Amino acid substitutions in a minibinder for PncC

The target is the nicotinamide-nucleotide amidohydrolase PncC from Lachnospiraceae.

Target sequence: MKQEEKVVEILKKHQLKLTTIESCTAGAIAARIVDVPGASEVFEQGFVTYSNEAKMRAVKVREEIFEKYGAVSGECAKEMVYGGLLEAKADIAVSATGFAGPSGGWEAPVGTVFIGCGFAKDIQVREYHLNGSRSKVREEAVACAICQLYDYLSEHFEHL

Starting minibinder sequence: MIEIYIIMQQAMRQDLTYREVLEKLREYDRENGTSEGEDHLRELGVSEDATAYEIVRAAADLLR

The two are predicted to dock like this:
Amino acid sequence: MKQEEKVVEILKKHQLKLTTIESCTAGAIAARIVDVPGASEVFEQGFVTYSNEAKMRAVKVREEIFEKYGAVSGECAKEMVYGGLLEAKADIAVSATGFAGPSGGWEAPVGTVFIGCGFAKDIQVREYHLNGSRSKVREEAVACAICQLYDYLSEHFEHL
Amino acid sequence: MIEIYIIMQQAMRQDLTYREVLEKLREYDRENGTSEGEDHLRELGVSEDATAYEIVRAAADLLR
Repeated sequence: MKQEEKVVEILKKHQLKLTTIESCTAGAIAARIVDVPGASEVFEQGFVTYSNEAKMRAVKVREEIFEKYGAVSGECAKEMVYGGLLEAKADIAVSATGFAGPSGGWEAPVGTVFIGCGFAKDIQVREYHLNGSRSKVREEAVACAICQLYDYLSEHFEHL
Repeated sequence: MIEIYIIMQQAMRQDLTYREVLEKLREYDRENGTSEGEDHLRELGVSEDATAYEIVRAAADLLR
């Protein structure tokens, strides 16, 4: 069983709603979830926040986060989760922000991706250093996000 | 505490009133032998006219 199938199965069993807040992955995490038959029971909405202004408007990331930490940061990934949970009225969220390339930014080198995941009270942020072309970094970021979400759900609901 | 936040998020999806949120949290408290749900709601300091959305926003602001 693919990891995204296991994710949807857990969410359905526990009647949980998932949202996604994606920057560098540009909707591909949501697409992976939607590939699972029955995903509409657990997934209503995702966000593609490809600019700082979109992050502020759509999911209420505070402007100071960008100045102090940058958009590619654990702090921003966490803020994206908080905003997504509120704006999508979801129980659990996964966020992804990173530099797929060809260049990085002042806050992190190319290939750096932060993924935030969880319930509002318990958000797990992980930092990944991914290698390869822009498209390979984006593809691996999606896989990491699904894996992290599955691990998170498994830890909270061990009877799967 | 995670269960309390899930209850509030689900209440937001149902557009519940403050009173309805309070009753859900009291039910949780009775089932678990605590006062944590009701205490947390009151500690948010929101108006008793607050929507579930405003309740959840206040709770999220405390976590940020």

All structures here are modeled, and every effect on binding is a computed estimate that has not been tested in the laboratory.

The first variant, I2Q, comes out behind the starting sequence in the prediction. Ile2, in the binder's first helix, rests against the target's Phe119 and His156. Glutamine puts a polar amide in place of a branched hydrocarbon, which probably suits these rings less well. The variant cannot be placed reliably on the target, so its new contacts are unknown.

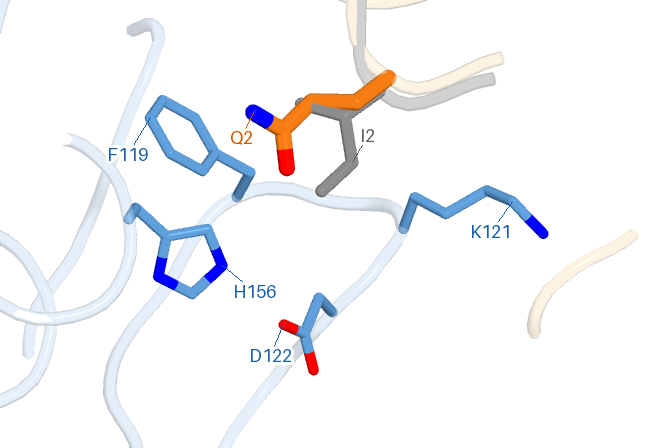
I2Q, with the old side chain in gray, the new one in orange, and target residues Phe119, Lys121, Asp122 and His156 in blue. Dashes in these pictures mark polar contacts in a single prediction; the description keeps to bonds found in a majority of the models.

With I2E at the same position, computed binding goes down sharply. Again there is no dependable model of the complex. Glutamate resembles glutamine in size, so the larger loss may reflect its charge, which is costly to remove from water beside the target's Phe119 and could be repelled by the target's Asp122.

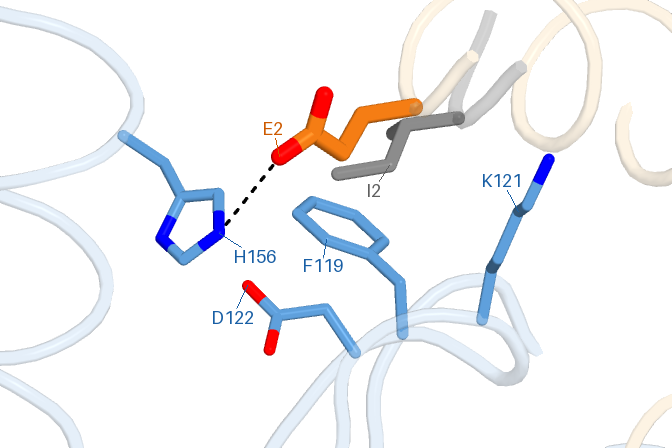
I2E beside target residues Phe119, Lys121, Asp122 and His156.

I6Y+R57M comes out far behind in the prediction. In the parent sequence, the best design so far, Ile6 of the first helix touches the target's Phe119, and Arg57 of the fourth helix touches the target's Leu86. Tyrosine may be too bulky for the space isoleucine fills, but the variant's placement is uncertain, and neither substitution can be blamed alone.

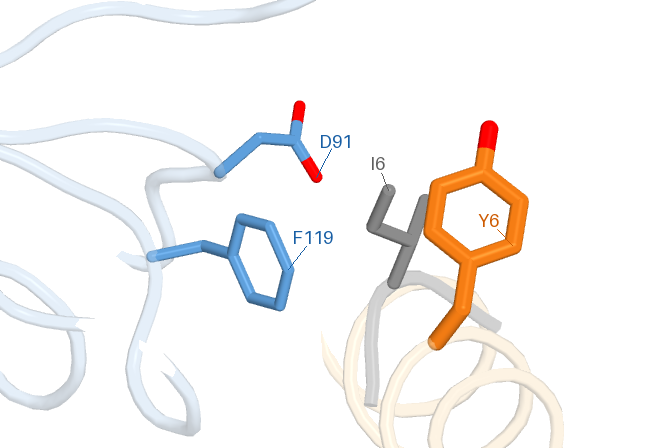
I6Y with Asp91 and Phe119 of the target.

R13F sends computed binding down by a wide margin. From the first helix, Arg13 lies against the target's Lys17 and Lys89, donates a hydrogen bond to the Lys89 backbone and forms a salt bridge with the target's Asp91. Phenylalanine can make neither polar interaction, a likely reason for the loss, although the modeling does not establish where its ring sits.

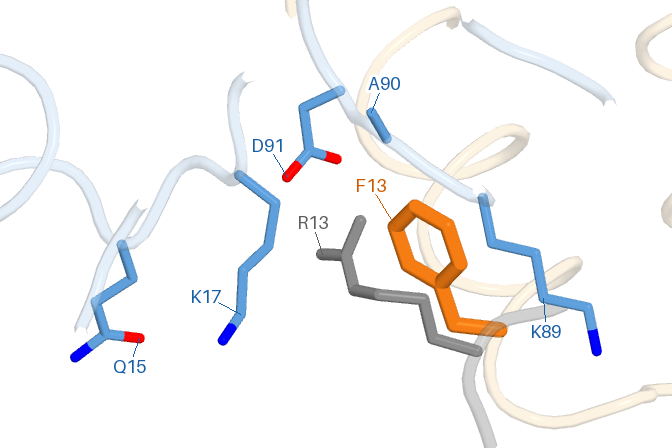
R13F among target residues Lys17, Lys89, Ala90 and Asp91.

The pair Y5D+R57M falls behind the parent sequence in the prediction. Tyr5, in the first helix, lies along the target's Lys121. Aspartate might seem a natural partner for lysine, but it gives up the broad ring that can cover lysine's hydrocarbon stem. With Arg57 also replaced beside the target's Leu86, and no trustworthy structure, the cause remains open.

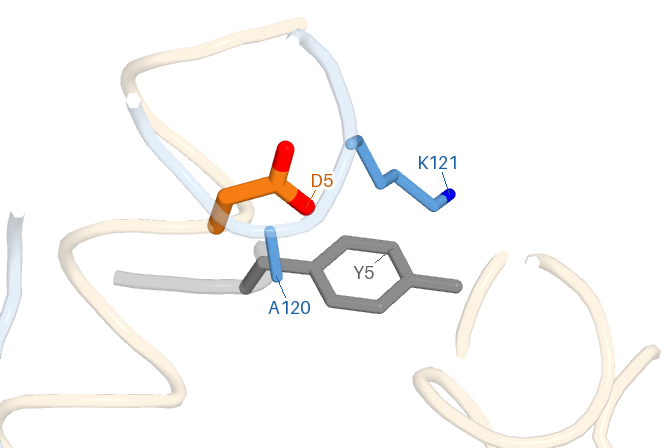
Y5D next to the target's Ala120 and Lys121.

For R64K, computed binding goes down steeply. Arg64, at the binder's C-terminus, hydrogen bonds to the backbone of the target's Lys60 and forms a salt bridge with its Glu79. It also leans on the target's Tyr82 and Arg62, despite sharing the latter's charge. The lysine variant has no well-defined arrangement on the target, but the result suggests that positive charge alone cannot replace arginine's flat guanidinium group.

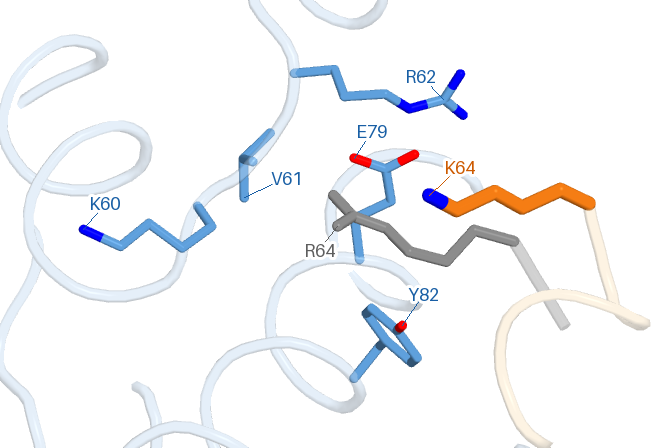
R64K with target residues Lys60, Arg62, Glu79 and Tyr82.

A60Y comes out ahead in the prediction. Ala60, in the fourth helix, makes no consistent contact, whereas tyrosine reaches the target's Tyr82, Leu85, Leu86 and Ala120. The larger side chain probably covers a mostly nonpolar patch that alanine leaves open, adding contact where there is little to lose. This variant becomes the parent sequence.

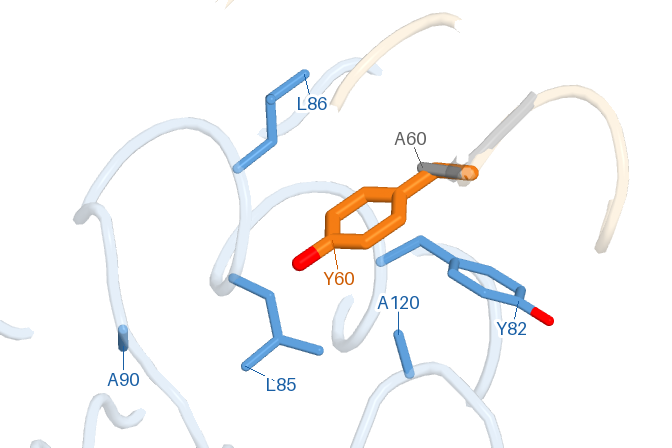
A60Y and the target's Tyr82, Leu85, Leu86 and Ala120.

With R57A+Y60M, computed binding goes up. Ala57 still touches the target's Leu86, as arginine does. Met60 keeps tyrosine's contacts with the target's Tyr82, Leu85 and Ala120 but not Leu86, and the binder's Ile2 loses a contact with the target's Lys121. These changes do not explain the gain, and neither substitution can take sole credit. Both are carried forward.

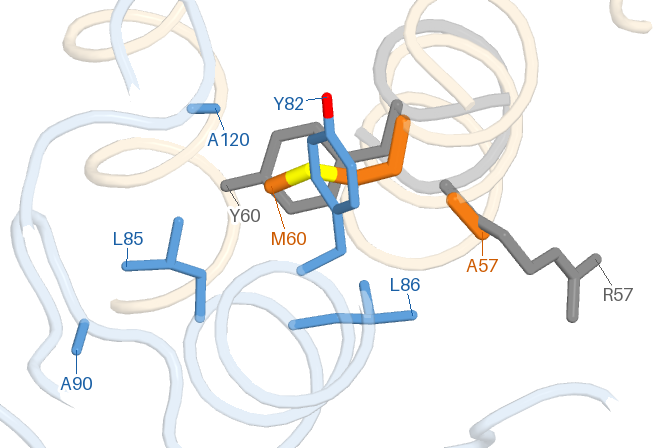
R57A+Y60M facing target residues Tyr82, Leu85, Leu86 and Ala120.

Q10R leaves computed binding about the same. Gln10, in the first helix, only grazes the target's Gln15 and Asp91. Arginine hydrogen bonds to the target's backbone at His14 and Gln15 and forms a salt bridge with Asp91, while the bridge between the binder's Asp15 and the target's Lys89 disappears. The new bonds may only repay that loss and the cost of immobilizing a long, well-hydrated side chain. Gln10 stays.

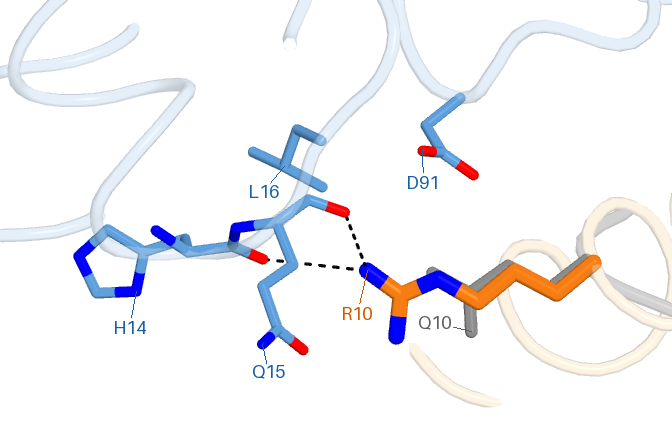
Q10R near His14, Gln15, Leu16 and Asp91 of the target.

M60H comes out roughly level with the parent sequence in the prediction. Histidine keeps the contacts with the target's Tyr82 and Ala120 and trades Leu85 for Leu86, while the binder's Ile2 again reaches the target's Lys121. This patch appears to accept several sizable, uncharged side chains. Met60 is retained.

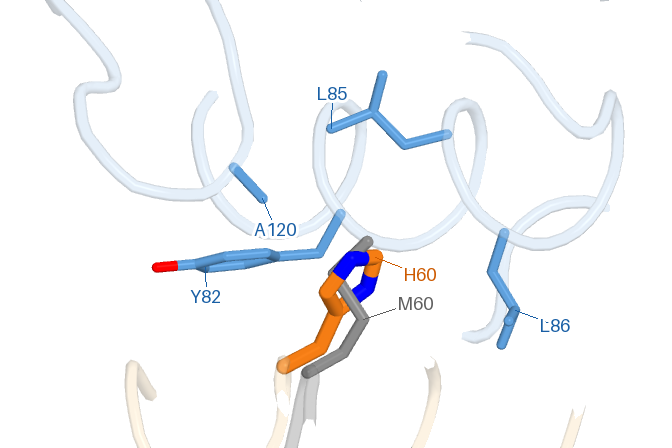
M60H with the target's Tyr82, Leu85, Leu86 and Ala120.

Computed binding goes up with Q9I. In the parent sequence, Gln9 of the first helix hydrogen bonds to the backbone of the target's Ala90. Isoleucine instead nestles against the target's Lys89 and Ala90. Elsewhere, the binder's Ile2 gains contact with the target's Asp122, and the binder's Asp15 loses its salt bridge to Lys89. Close nonpolar contact is plausibly worth more here than a hydrogen bond that water could also supply. Ile9 joins the parent sequence.

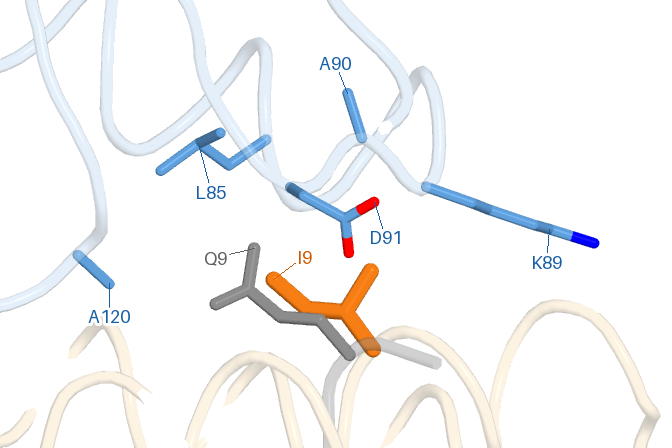
Q9I beside target residues Leu85, Lys89, Ala90 and Asp91.

L63W comes out behind in the prediction. At the end of the fourth helix, leucine and tryptophan both touch the target's Tyr82, Ala120 and Lys121. However, the binder's Met1 loses contact with Lys121, and its Met60 with Ala120. The large indole ring may displace its neighbors without finding new partners of its own.

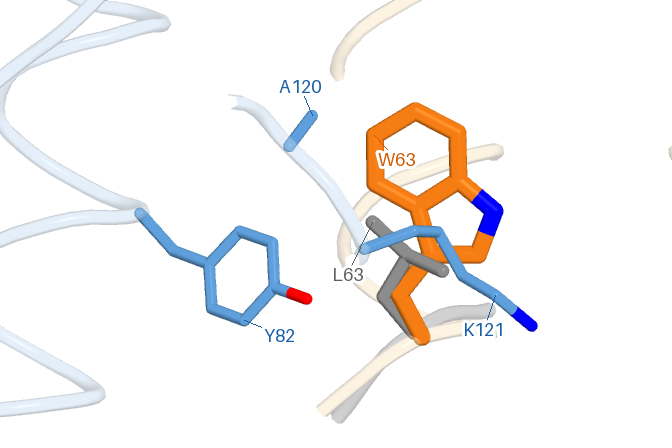
L63W against the target's Tyr82, Ala120 and Lys121.

With M60E, computed binding goes down. Methionine touches the target's Tyr82, Leu85 and Ala120, but glutamate keeps only Tyr82, and the binder's Ile2 parts from the target's Asp122. A carboxylate probably prefers water to the nonpolar patch that accommodates tyrosine, methionine and histidine, so length alone does not seem sufficient.

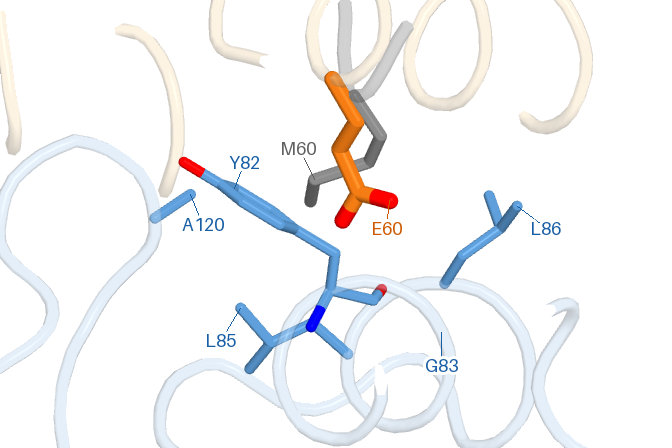
M60E with target residues Tyr82, Leu85, Leu86 and Ala120.

The prediction puts R13K behind the parent sequence. Lysine still touches the target's Lys89 but lacks arginine's hydrogen bond to that residue's backbone, its salt bridge with the target's Asp91 and its contact with the target's Lys17. The binder's Ile2 and Tyr5 also lose their respective contacts with the target's Asp122 and Lys121. Since the charge is unchanged, arginine's reach and multiple hydrogen bond donors seem to be what matter.

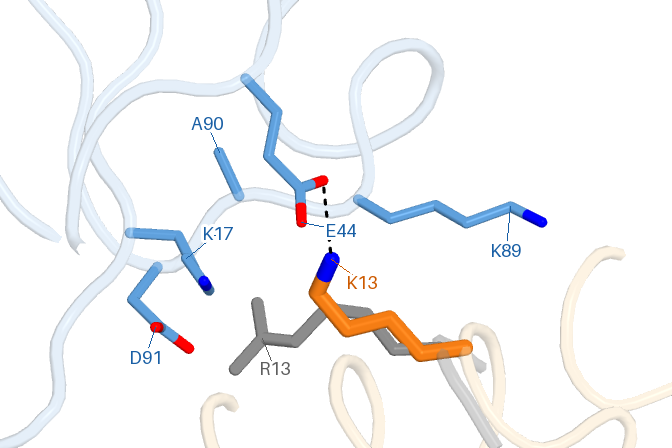
R13K among the target's Lys17, Glu44, Lys89 and Asp91.

R13Y comes out far behind in the prediction. Tyrosine rests on the target's Glu44 and Lys89, but its hydroxyl recovers neither of arginine's polar interactions. The binder's Ile2 also separates from the target's Asp122, and its Ile6 from the target's Phe119. Both aromatic replacements at position 13 cost more than lysine does, which suggests that keeping the positive charge softens the loss.

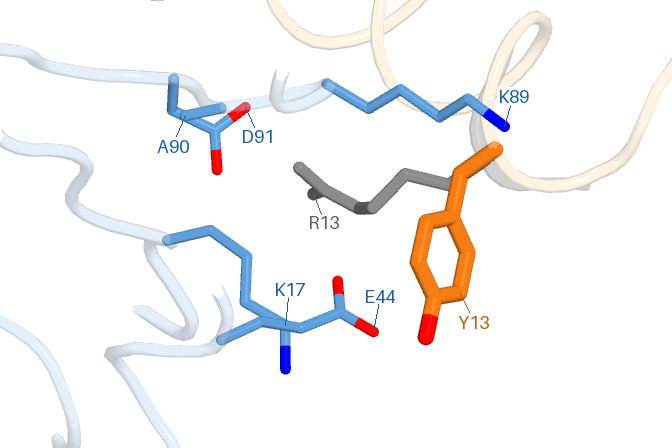
R13Y with Lys17, Glu44, Lys89 and Asp91 of the target.

For Y53M+R64T, computed binding goes down a long way. Tyr53, in the fourth helix, touches the target's Leu86 and Glu87 and hydrogen bonds to the latter, while methionine keeps only Leu86. Thr64 still meets the target's Tyr82 but loses arginine's hydrogen bond to the target's Lys60 backbone and its contact with the target's Arg62. The R64K result makes position 64 a plausible contributor, though the two effects cannot be separated here.

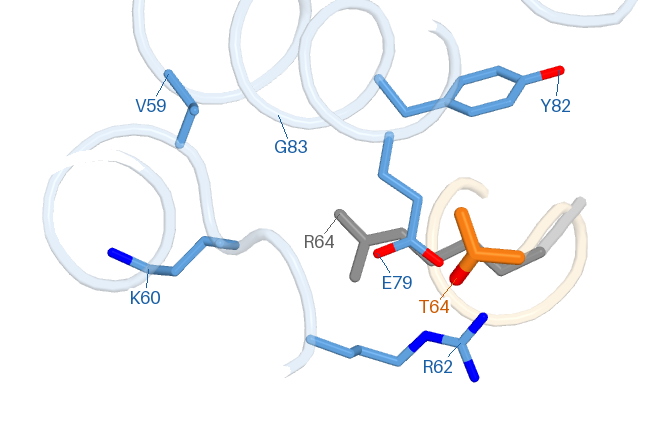
R64T near target residues Lys60, Arg62, Glu79 and Tyr82.

A57G leaves computed binding essentially unchanged. The methyl group of the binder's Ala57 touches the target's Leu86, which glycine hardly reaches. That contact apparently contributes little, perhaps because the binder's Met12, Tyr53 and Val56 also cover this leucine. The parent sequence keeps Ala57.

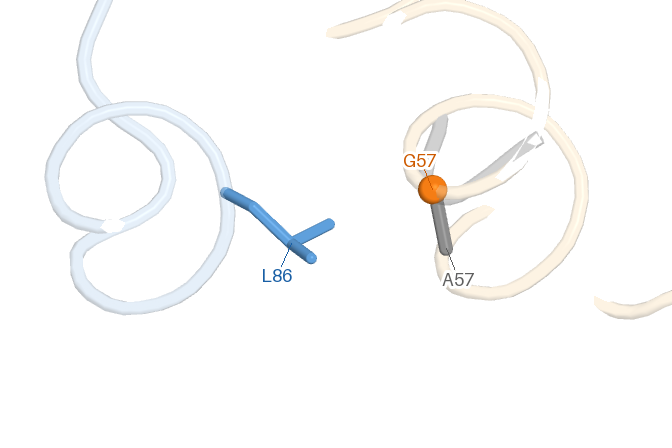
A57G opposite the target's Leu86.

The best design overall carries Q9I+R57A+A60M relative to the starting sequence. It comes out far ahead of the start in the prediction, and its interface is modeled with confidence.

Final minibinder sequence: MIEIYIIMIQAMRQDLTYREVLEKLREYDRENGTSEGEDHLRELGVSEDATAYEIVAAAMDLLR

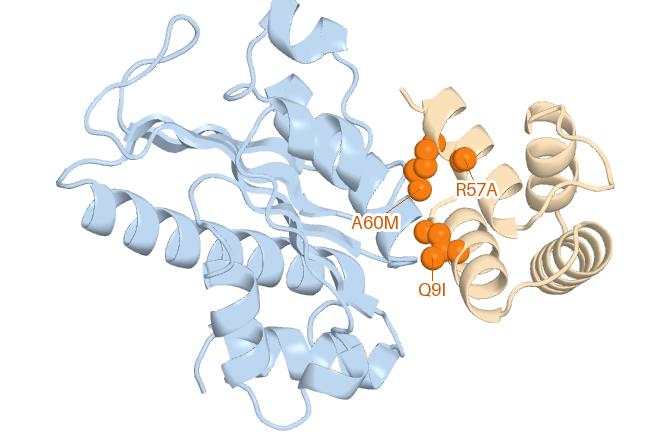
The whole final complex, with the target in pale blue, the binder in pale orange and the side chains changed by Q9I+R57A+A60M as orange spheres.

Against this target, the predictions favor a binder that covers the nonpolar surface around the target's Tyr82, Leu85, Leu86 and Ala120. Binder position 60 does well with a sizable, uncharged side chain such as methionine, histidine or tyrosine, while position 57 can be small and position 63 prefers leucine to tryptophan. On the first helix, isoleucine is favored at position 2, against the target's Phe119, and at position 9, against its Lys89 and Ala90. The binder's Tyr5, Ile6, Met12, Tyr53 and Val56 also line the interface, but no variant isolates their contributions.

The predictions also favor arginine at binder positions 13 and 64, where it hydrogen bonds to the target's backbone and, from position 13, pairs with the target's Asp91. The changes they disfavor are replacing either arginine, even with lysine, putting glutamine or glutamate at position 2, and bringing a negative charge to position 60.